# Shaping a minibinder for a hydrophobic kinase surface

A site built largely from aliphatic side chains and exposed backbone poses a double problem. A binder has to fit nonpolar surface closely, and it has to offer partners to the peptide groups that it shields from water. Such a site lies across several strands and loops of our target, 4-(cytidine 5'-diphospho)-2-C-methyl-D-erythritol kinase from Paenibacillus darwinianus. All structures and binding effects described here are computed predictions, not measurements.

Target sequence: MRVYEKAPAKINLLLDVLHKRNDGFHEVEMIMTMVDLADRLTMEELPRDTIIISSQAGYIPLDEKNLAFQAARLIKDRYDVRKGVYIHLDKHIPVAAGLAGGSSDAAAALRGLNRLWGLNISKEELARLGAELGSDVPFCVTGGTAVARGRGEWLEP

Starting minibinder, 89 residues: MKINEENAKKQLREEAKKRGIKKVKNIRKLDEDYVELEDGDYWEVLFLVELDDIPFVAYGRAPDDDYDEDDQKFTFDFYRFLNPIPLNQ

The two are predicted to dock like this:
């Protein structure tokens, strides 16, 4: 059985600086959204209990430093999955600050392994698992567009 | 060394012109980074930009050679948003 998932890039936009807060920071409005640049993941079960990552890209790690690898390990550990998986990363998202390619790959791996192994994990729980992998992973699990407001500490120089 | 933002914007405009874009407006840096890859080190930059009144993200990359920052040579790609974004011009 083979499973496919898209991993679109994420972008943050400063939409507005609303007002100065009592703590001296500004209340800001930000949009998190996705662009039409995406990696593609192909996931396939292996008979040996191992995690193998491959990619056409020479610039990413293929071991435990890769967030898709970490997503697979997390799922296997949390749900006691003893089956192996082969994940091919067709990388199109460049390594760049603010595009979240690795986080989107991890999110795609969570979604795909959920289907590959029939784990029936809810989207909300996948997002919670994603938070253990990185702060951007929950949004990448859900996708779409989100608005966030808060202090300006995310925008400090 | 760092990114020469004005040089990067100039090259962004040149690339847009090569692609037949008539209007390039509201170029705003979103982020920049330094990346160490197996095939070399690079400076990377993200811009929000309007190309013929349509918002795009422009991704620029320049090798970290012995170049003066004024001689940085960027390549650019442009990506559309999957969902409409509010533009408050």
């Amino acid at each position: 059985m083979r499973v496919y998932e898209k991993a679109p890039a994420k972008i943050n936009l400063l939409l507005d600086v609303l007002h100065k807060r009592n703590d001296g920071f500004h209340e800001v409005e930000m949009i998190m959204t996705m662009v039409d640049l995406a990696d593609r993941l192909t996931m396939e079960e292996l008979p040996r209990d191992t995690i193998i990552i491959s990619s056409q890209a020479g610039y990413i790690p293929l071991d435990e430093k890769n967030l898709a690898f970490q997503a697979a390990r997390l799922i296997k550990d949390r749900y006691d999955v003893r089956k192996g998986v082969y994940i091919h990363l067709d990388k199109h998202i460049p390594v760049a600050a603010g595009l979240a390619g690795g986080s989107s790959d991890a999110a795609a791996a969570l979604r795909g392994l959920n289907r590959l192994w029939g784990l029936n994990i809810s989207k909300e729980e996948l997002a919670r698992l994603g938070a253990e992998l990185g702060s951007d992973v929950p949004f990448c699990v859900t996708g779409g567009t989100a608005v966030a407001r808060g202090r300006g500490e995310w925008l400090e120089p | 060394m760092k990114i020469n933002e004005e040089n990067a914007k100039k090259q962004l405009r040149e690339e847009a012109k090569k692609r037949g874009i008539k209007k390039v407006k509201n170029i705003r840096k979103l982020d920049e980074d330094y990346v160490e890859l197996e095939d070399g080190d690079y400076w990377e930059v993200l811009f929000l930009v309007e190309l013929d009144d349509i918002p795009f993200v422009a991704y620029g990359r320049a090798p970290d050679d012995d170049y003066d920052e004024d001689d940085q040579k960027f390549t650019f790609d442009f990506y559309r948003f999957l969902n409409p974004i509010p533009l408050n011009q």

Each step mutates the running best, initially the starting design, and is compared with it. Mutations always refer to the binder.

## 1. L48F and Y79K

Binder Leu48, on strand 2, grazes target Leu13, while binder Tyr79, on strand 4, rests against target Val35 and Leu37. The variant ranks far worse, and the starting design stays.

No reliable binding mode emerges, so there are no new contacts to interpret. Lysine may bring charge onto a nonpolar patch, or phenylalanine may crowd its neighbors; this step cannot separate the two.

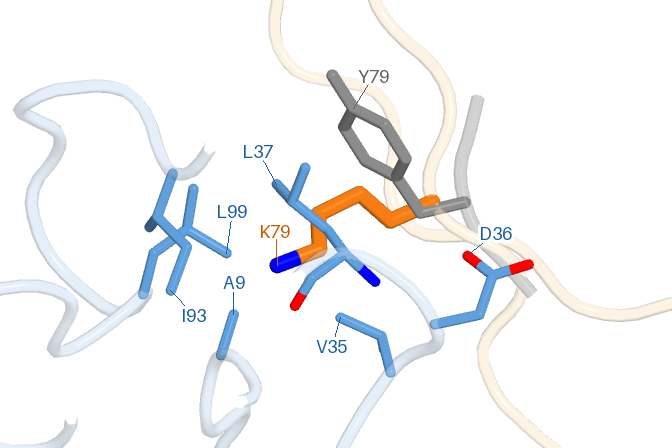
Y79K, with the variant laid onto the earlier pose, showing the old side chain in gray, the new one in orange and target residues including Val35, Asp36 and Leu37 in blue. Each close-up shows one of several predicted models, with close polar atoms joined by dashes; the text counts only contacts that most of the models share.

## 2. E44T

Glu44, on the binder's second strand, makes only glancing contact with target Pro94, Val95 and Ala96. The mutation is predicted to be beneficial and enters the running best.

Thr44 lightly brushes target Val95 and Ala96, and binder Leu37 gains packing against that valine. Threonine suits a β-strand, and the likely benefit is that it replaces a long, charged side chain beside a nonpolar loop.

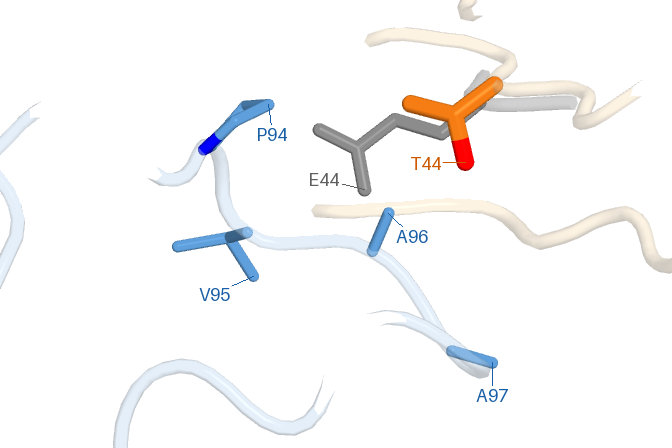
E44T beside target Pro94, Val95, Ala96 and Ala97.

## 3. Y59F and N83D

Binder Tyr59, on strand 3, lies against target Pro94 and Ala96, and the binder's loop residue Asn83 hydrogen-bonds to target Thr145. The pair scores above the running best, and both mutations are kept.

Phe59 retains its partners and adds target Leu99. Asp83 keeps the hydrogen bond to Thr145, also bonds to its backbone and packs against it. Elsewhere, binder Thr44 settles onto target Ala96. Losing the hydroxyl may suit the ring's nonpolar surroundings, and a carboxylate is a good hydrogen-bond acceptor, so either mutation could be responsible.

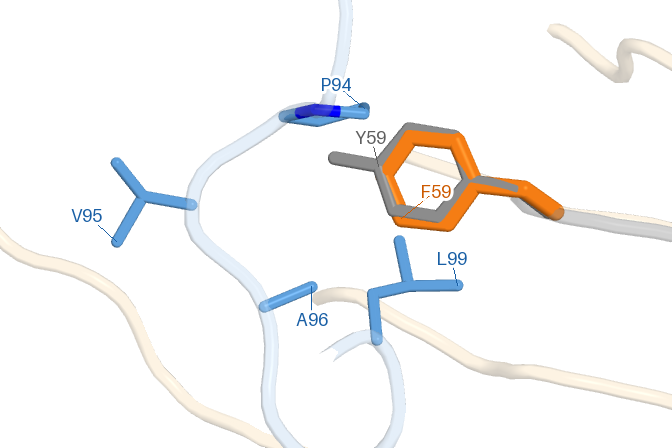
Y59F with target Pro94, Val95, Ala96 and Leu99.

## 4. D33S and L48I

Binder Asp33, on strand 1, touches target Ala97 and hydrogen-bonds to its backbone; binder Leu48 only just reaches target Leu13. This variant is predicted to bind more tightly and becomes the running best.

Ser33 preserves the interactions with Ala97, and Ile48 now packs against Leu13. Serine may offer the same hydrogen bond without the cost of desolvating a charge, while β-branched isoleucine may fit the strand and the leucine better. Their contributions are not separated here.

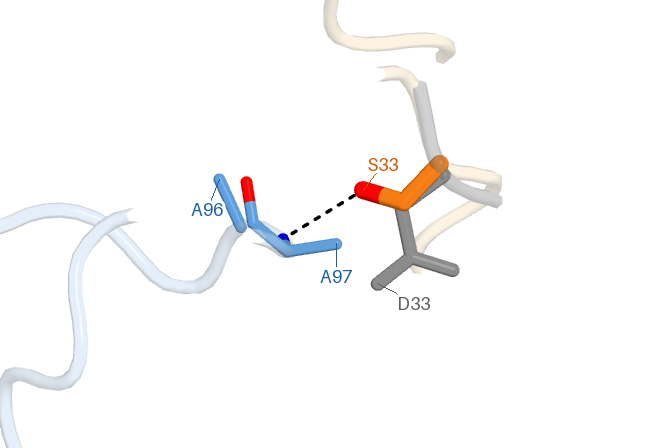
D33S next to target Ala96 and Ala97.

## 5. S33D and P86E

Binder Ser33 bonds to the backbone of target Ala97, and Pro86, in the binder's C-terminal loop, leans on target Ile31. The combination ranks worse and is dropped.

Asp33 keeps the Ala97 contacts, but Glu86 finds no lasting partner. Binder Asp31, Phe81 and Asp83 lose packing with target Gly98, Ile11 and Gly144, respectively, although binder Leu37 gains contact with target Val95. Either new carboxylate could be loosening the fit.

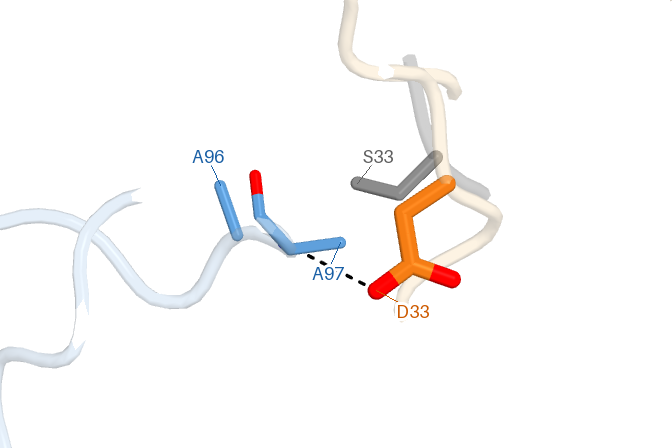
S33D alongside target Ala96 and Ala97.

## 6. D66G and D68P

Asp66 and Asp68 sit in a binder loop, with no persistent contact to the target. Replacing them is predicted to be neutral, and the running best is unchanged.

Neither new residue reaches the target. Glycine and proline alter backbone flexibility, but apparently too far from the interface to matter.

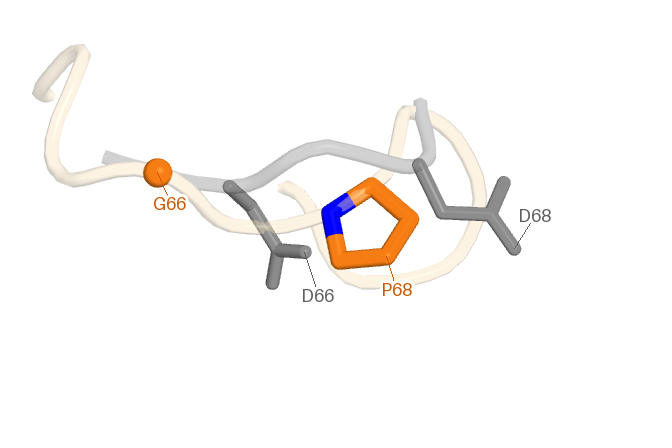
D66G and D68P, with no target residue close enough to draw.

## 7. R28D and P86E

Binder Arg28, on strand 1, skims target Leu14, while binder Pro86 covers target Ile31. The variant scores about level with the running best and is not adopted.

Neither acidic residue holds a target contact, and binder Phe81 and Asp83 again lose packing with target Ile11 and Gly144. These losses seem tolerable, which shifts suspicion for step 5 toward S33D.

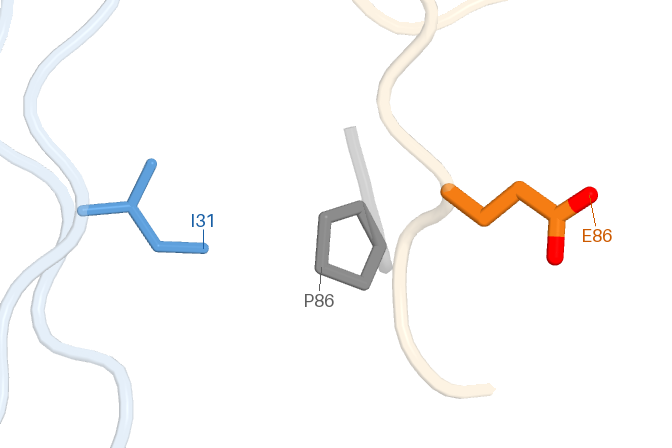
P86E near target Ile31.

## 8. R28D

Binder Arg28, with its faint contact to target Leu14, now changes alone. The mutation is expected neither to help nor to hurt, so arginine stays.

Asp28 does not engage the target. Its neutrality makes it unlikely that a benefit from R28D masks a penalty from P86E in step 7.

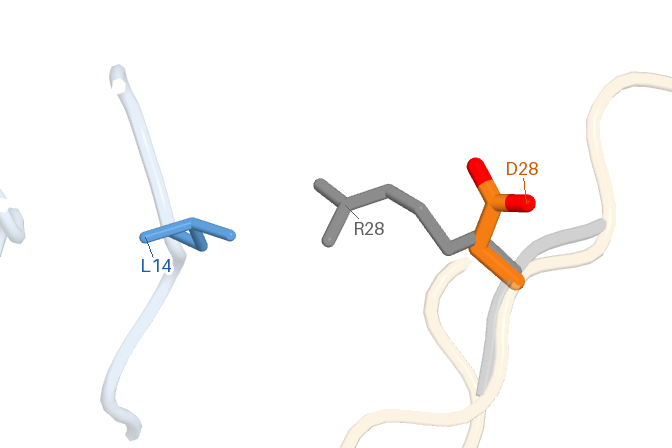
R28D near target Leu14.

## 9. S33D and L87V

Binder Ser33 packs and hydrogen-bonds at target Ala97, whereas the binder's loop residue Leu87 has no stable target partner. The variant is predicted to bind more weakly and is set aside.

Asp33 maintains the Ala97 interactions, Val87 remains unengaged, and the packing at target Ile11 and Gly144 disappears again. Both variants that restore Asp33 fall behind, suggesting that this loop prefers neutral serine, although S33D is not tested alone.

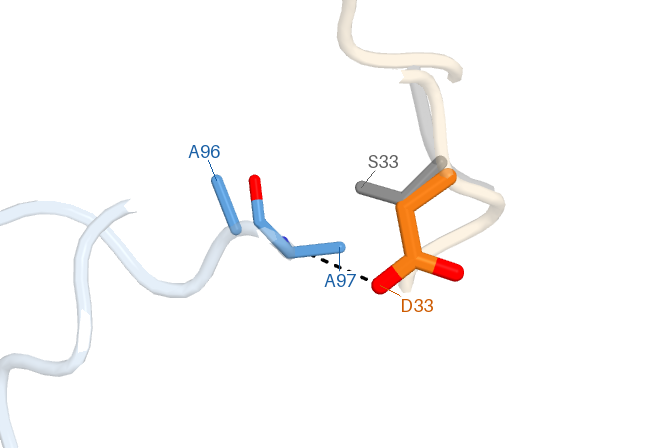
S33D with target Ala96 and Ala97.

## 10. D53G

Asp53 lies in a binder loop and makes no sustained contact with the target. The variant ranks about the same, leaving the running best in place.

Gly53 is equally uninvolved, so this side chain probably contributes little to the interface.

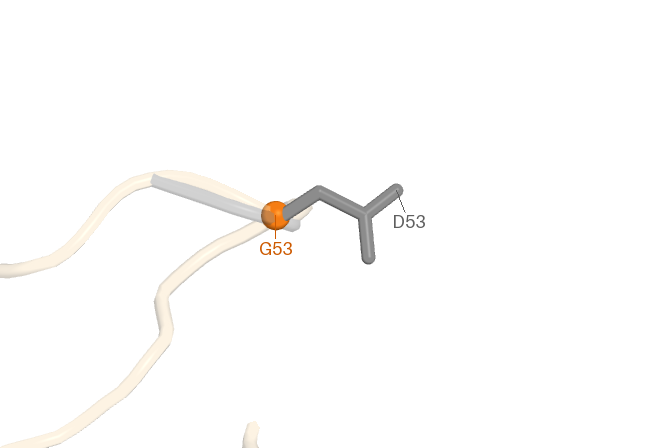
D53G, with no target residue within drawing distance.

## 11. E38P and E69P

The binder's loop residues Glu38 and Glu69 both lack a consistent target contact. The double mutation is predicted to be neutral and is not carried forward.

Pro38 now meets the target's Tyr59, while Pro69 stays clear. Proline often stacks well on aromatic rings, but an added contact need not bring a net gain.

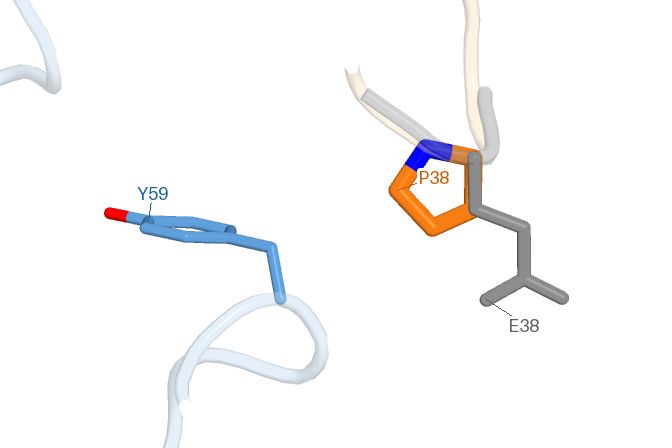
E38P beside target Tyr59.

## 12. L46D and F81L

Binder Leu46, on strand 2, presses against target Gly98 and Leu99. The binder's loop residue Phe81 spans target Ile11, Leu13, Thr33 and Val35. The variant scores far below the running best and is discarded.

The binder can no longer be placed on the target with confidence. Aspartate probably buries a charge, and leucine may underfill the space occupied by the ring. Either could disrupt this hydrophobic center.

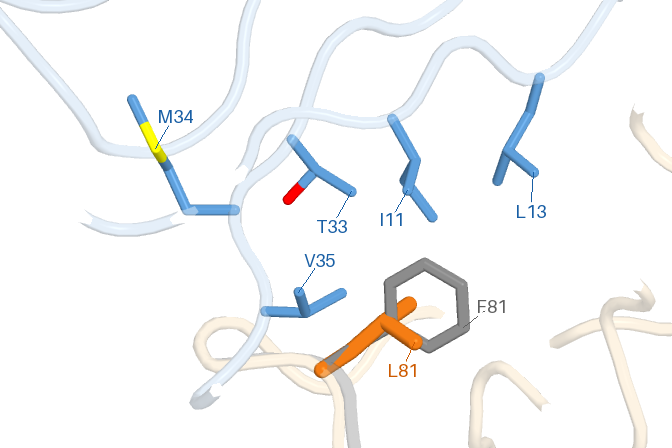
F81L among target Ile11, Leu13, Thr33, Met34 and Val35.

## 13. R28H and S33Y

Binder Arg28 brushes target Leu14, and binder Ser33 holds its hydrogen bond to the target's Ala97 backbone. The pair is predicted to be strongly deleterious and is not kept.

His28 has no regular target contact. Tyr33 lies against target Ala97 and Gly98 without the hydrogen bond; binder Asp31 loses its packing on those residues, and binder Val35 parts from target Val95. Since position 28 tolerates aspartate, the likelier cause is the bulky tyrosine pushing strand 1 away from the loop.

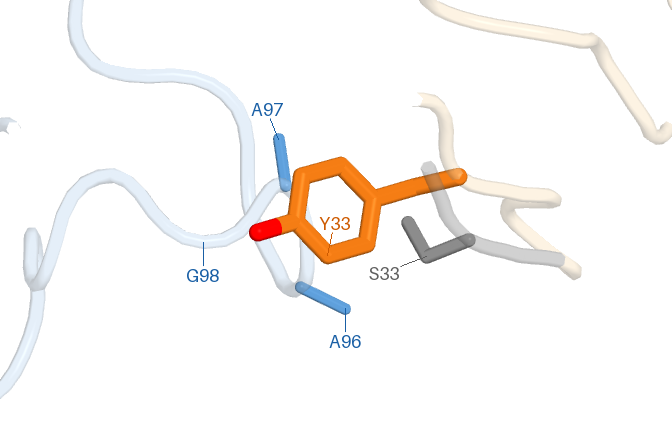
S33Y by target Ala96, Ala97 and Gly98.

## 14. R61L and L82D

Binder Arg61, on strand 3, has marginal contact with target Pro94. The binder's loop residue Leu82 nestles among target Pro8, Met34, Val35 and Asp36, and its backbone hydrogen-bonds to that of Met34. The variant ranks far worse, so the running best stands.

Leu61 does not engage the target. Asp82 retains the backbone bond but packs only against Met34, and binder Asp31, Phe59 and Asp83 lose packing with target Gly98, Leu99 and Gly144, respectively. Trading a hydrophobic anchor for a charge is the plausible cause, though R61L may contribute.

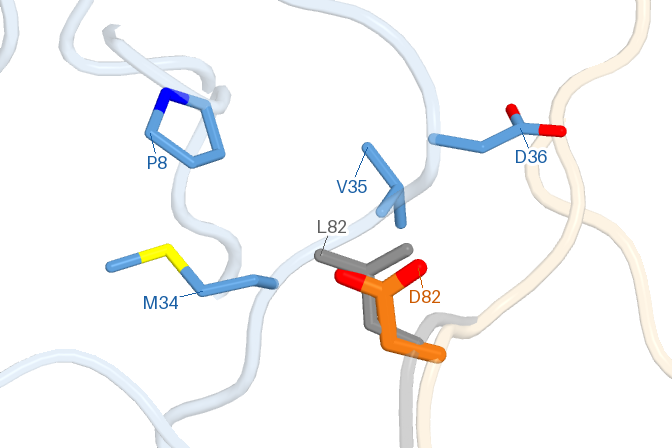
L82D with target Pro8, Met34, Val35 and Asp36.

## 15. A58G and Q89N

Binder Ala58, on strand 3, has no lasting target contact, and the binder's terminal Gln89 grazes target Leu15. The variant scores much like the running best, which is retained.

Neither replacement holds onto the target, and binder Asp83 loses its packing with target Gly144, again at little apparent cost.

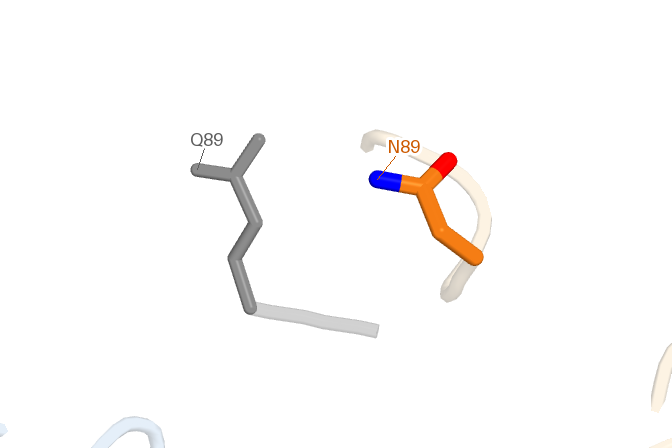
Q89N, with the old binder laid onto the new pose and no target residue near enough to draw.

## What this target wants from a binder

The overall best design comes from step 4 and carries D33S, E44T, L48I, Y59F and N83D. It ranks far better than the start, and its interface is predicted with confidence.

Final sequence: MKINEENAKKQLREEAKKRGIKKVKNIRKLDESYVELEDGDYWTVLFIVELDDIPFVAFGRAPDDDYDEDDQKFTFDFYRFLDPIPLNQ

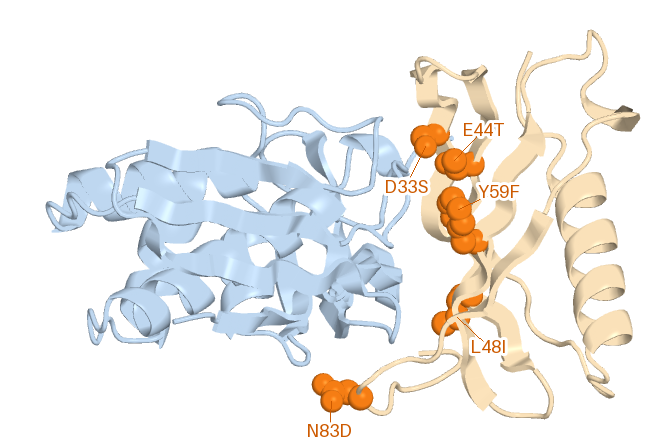
The final complex, with the target in pale blue, the binder in pale orange and side chains that differ from the start as orange spheres.

The predictions favor a broad nonpolar face. Binder Tyr79, Phe81 and Leu82 cover the target surface around Ile11, Met34 and Val35, supported by binder Val57. Binder Leu30, Ile48 and Ile85 surround target Leu13, while binder Leu46 and Phe59 meet the target loop from Pro94 to Leu99. Beside that loop, small uncharged side chains are favored: threonine at binder position 44 and, probably, serine at 33.

The favored polar contacts mostly address target backbone: binder Asp31 with Gly98, Ser33 with Ala97, Tyr42 with Val95 and Asp83 with Thr145. The main chain of binder Arg80 and Leu82 also pairs with target Asp36 and Met34.

The predictions argue against charge at binder positions 46, 79 and 82, a smaller residue at 81, and aspartate or a bulky ring at 33, although each warning rests on paired mutations. Changes to binder loops away from the target are expected to achieve little.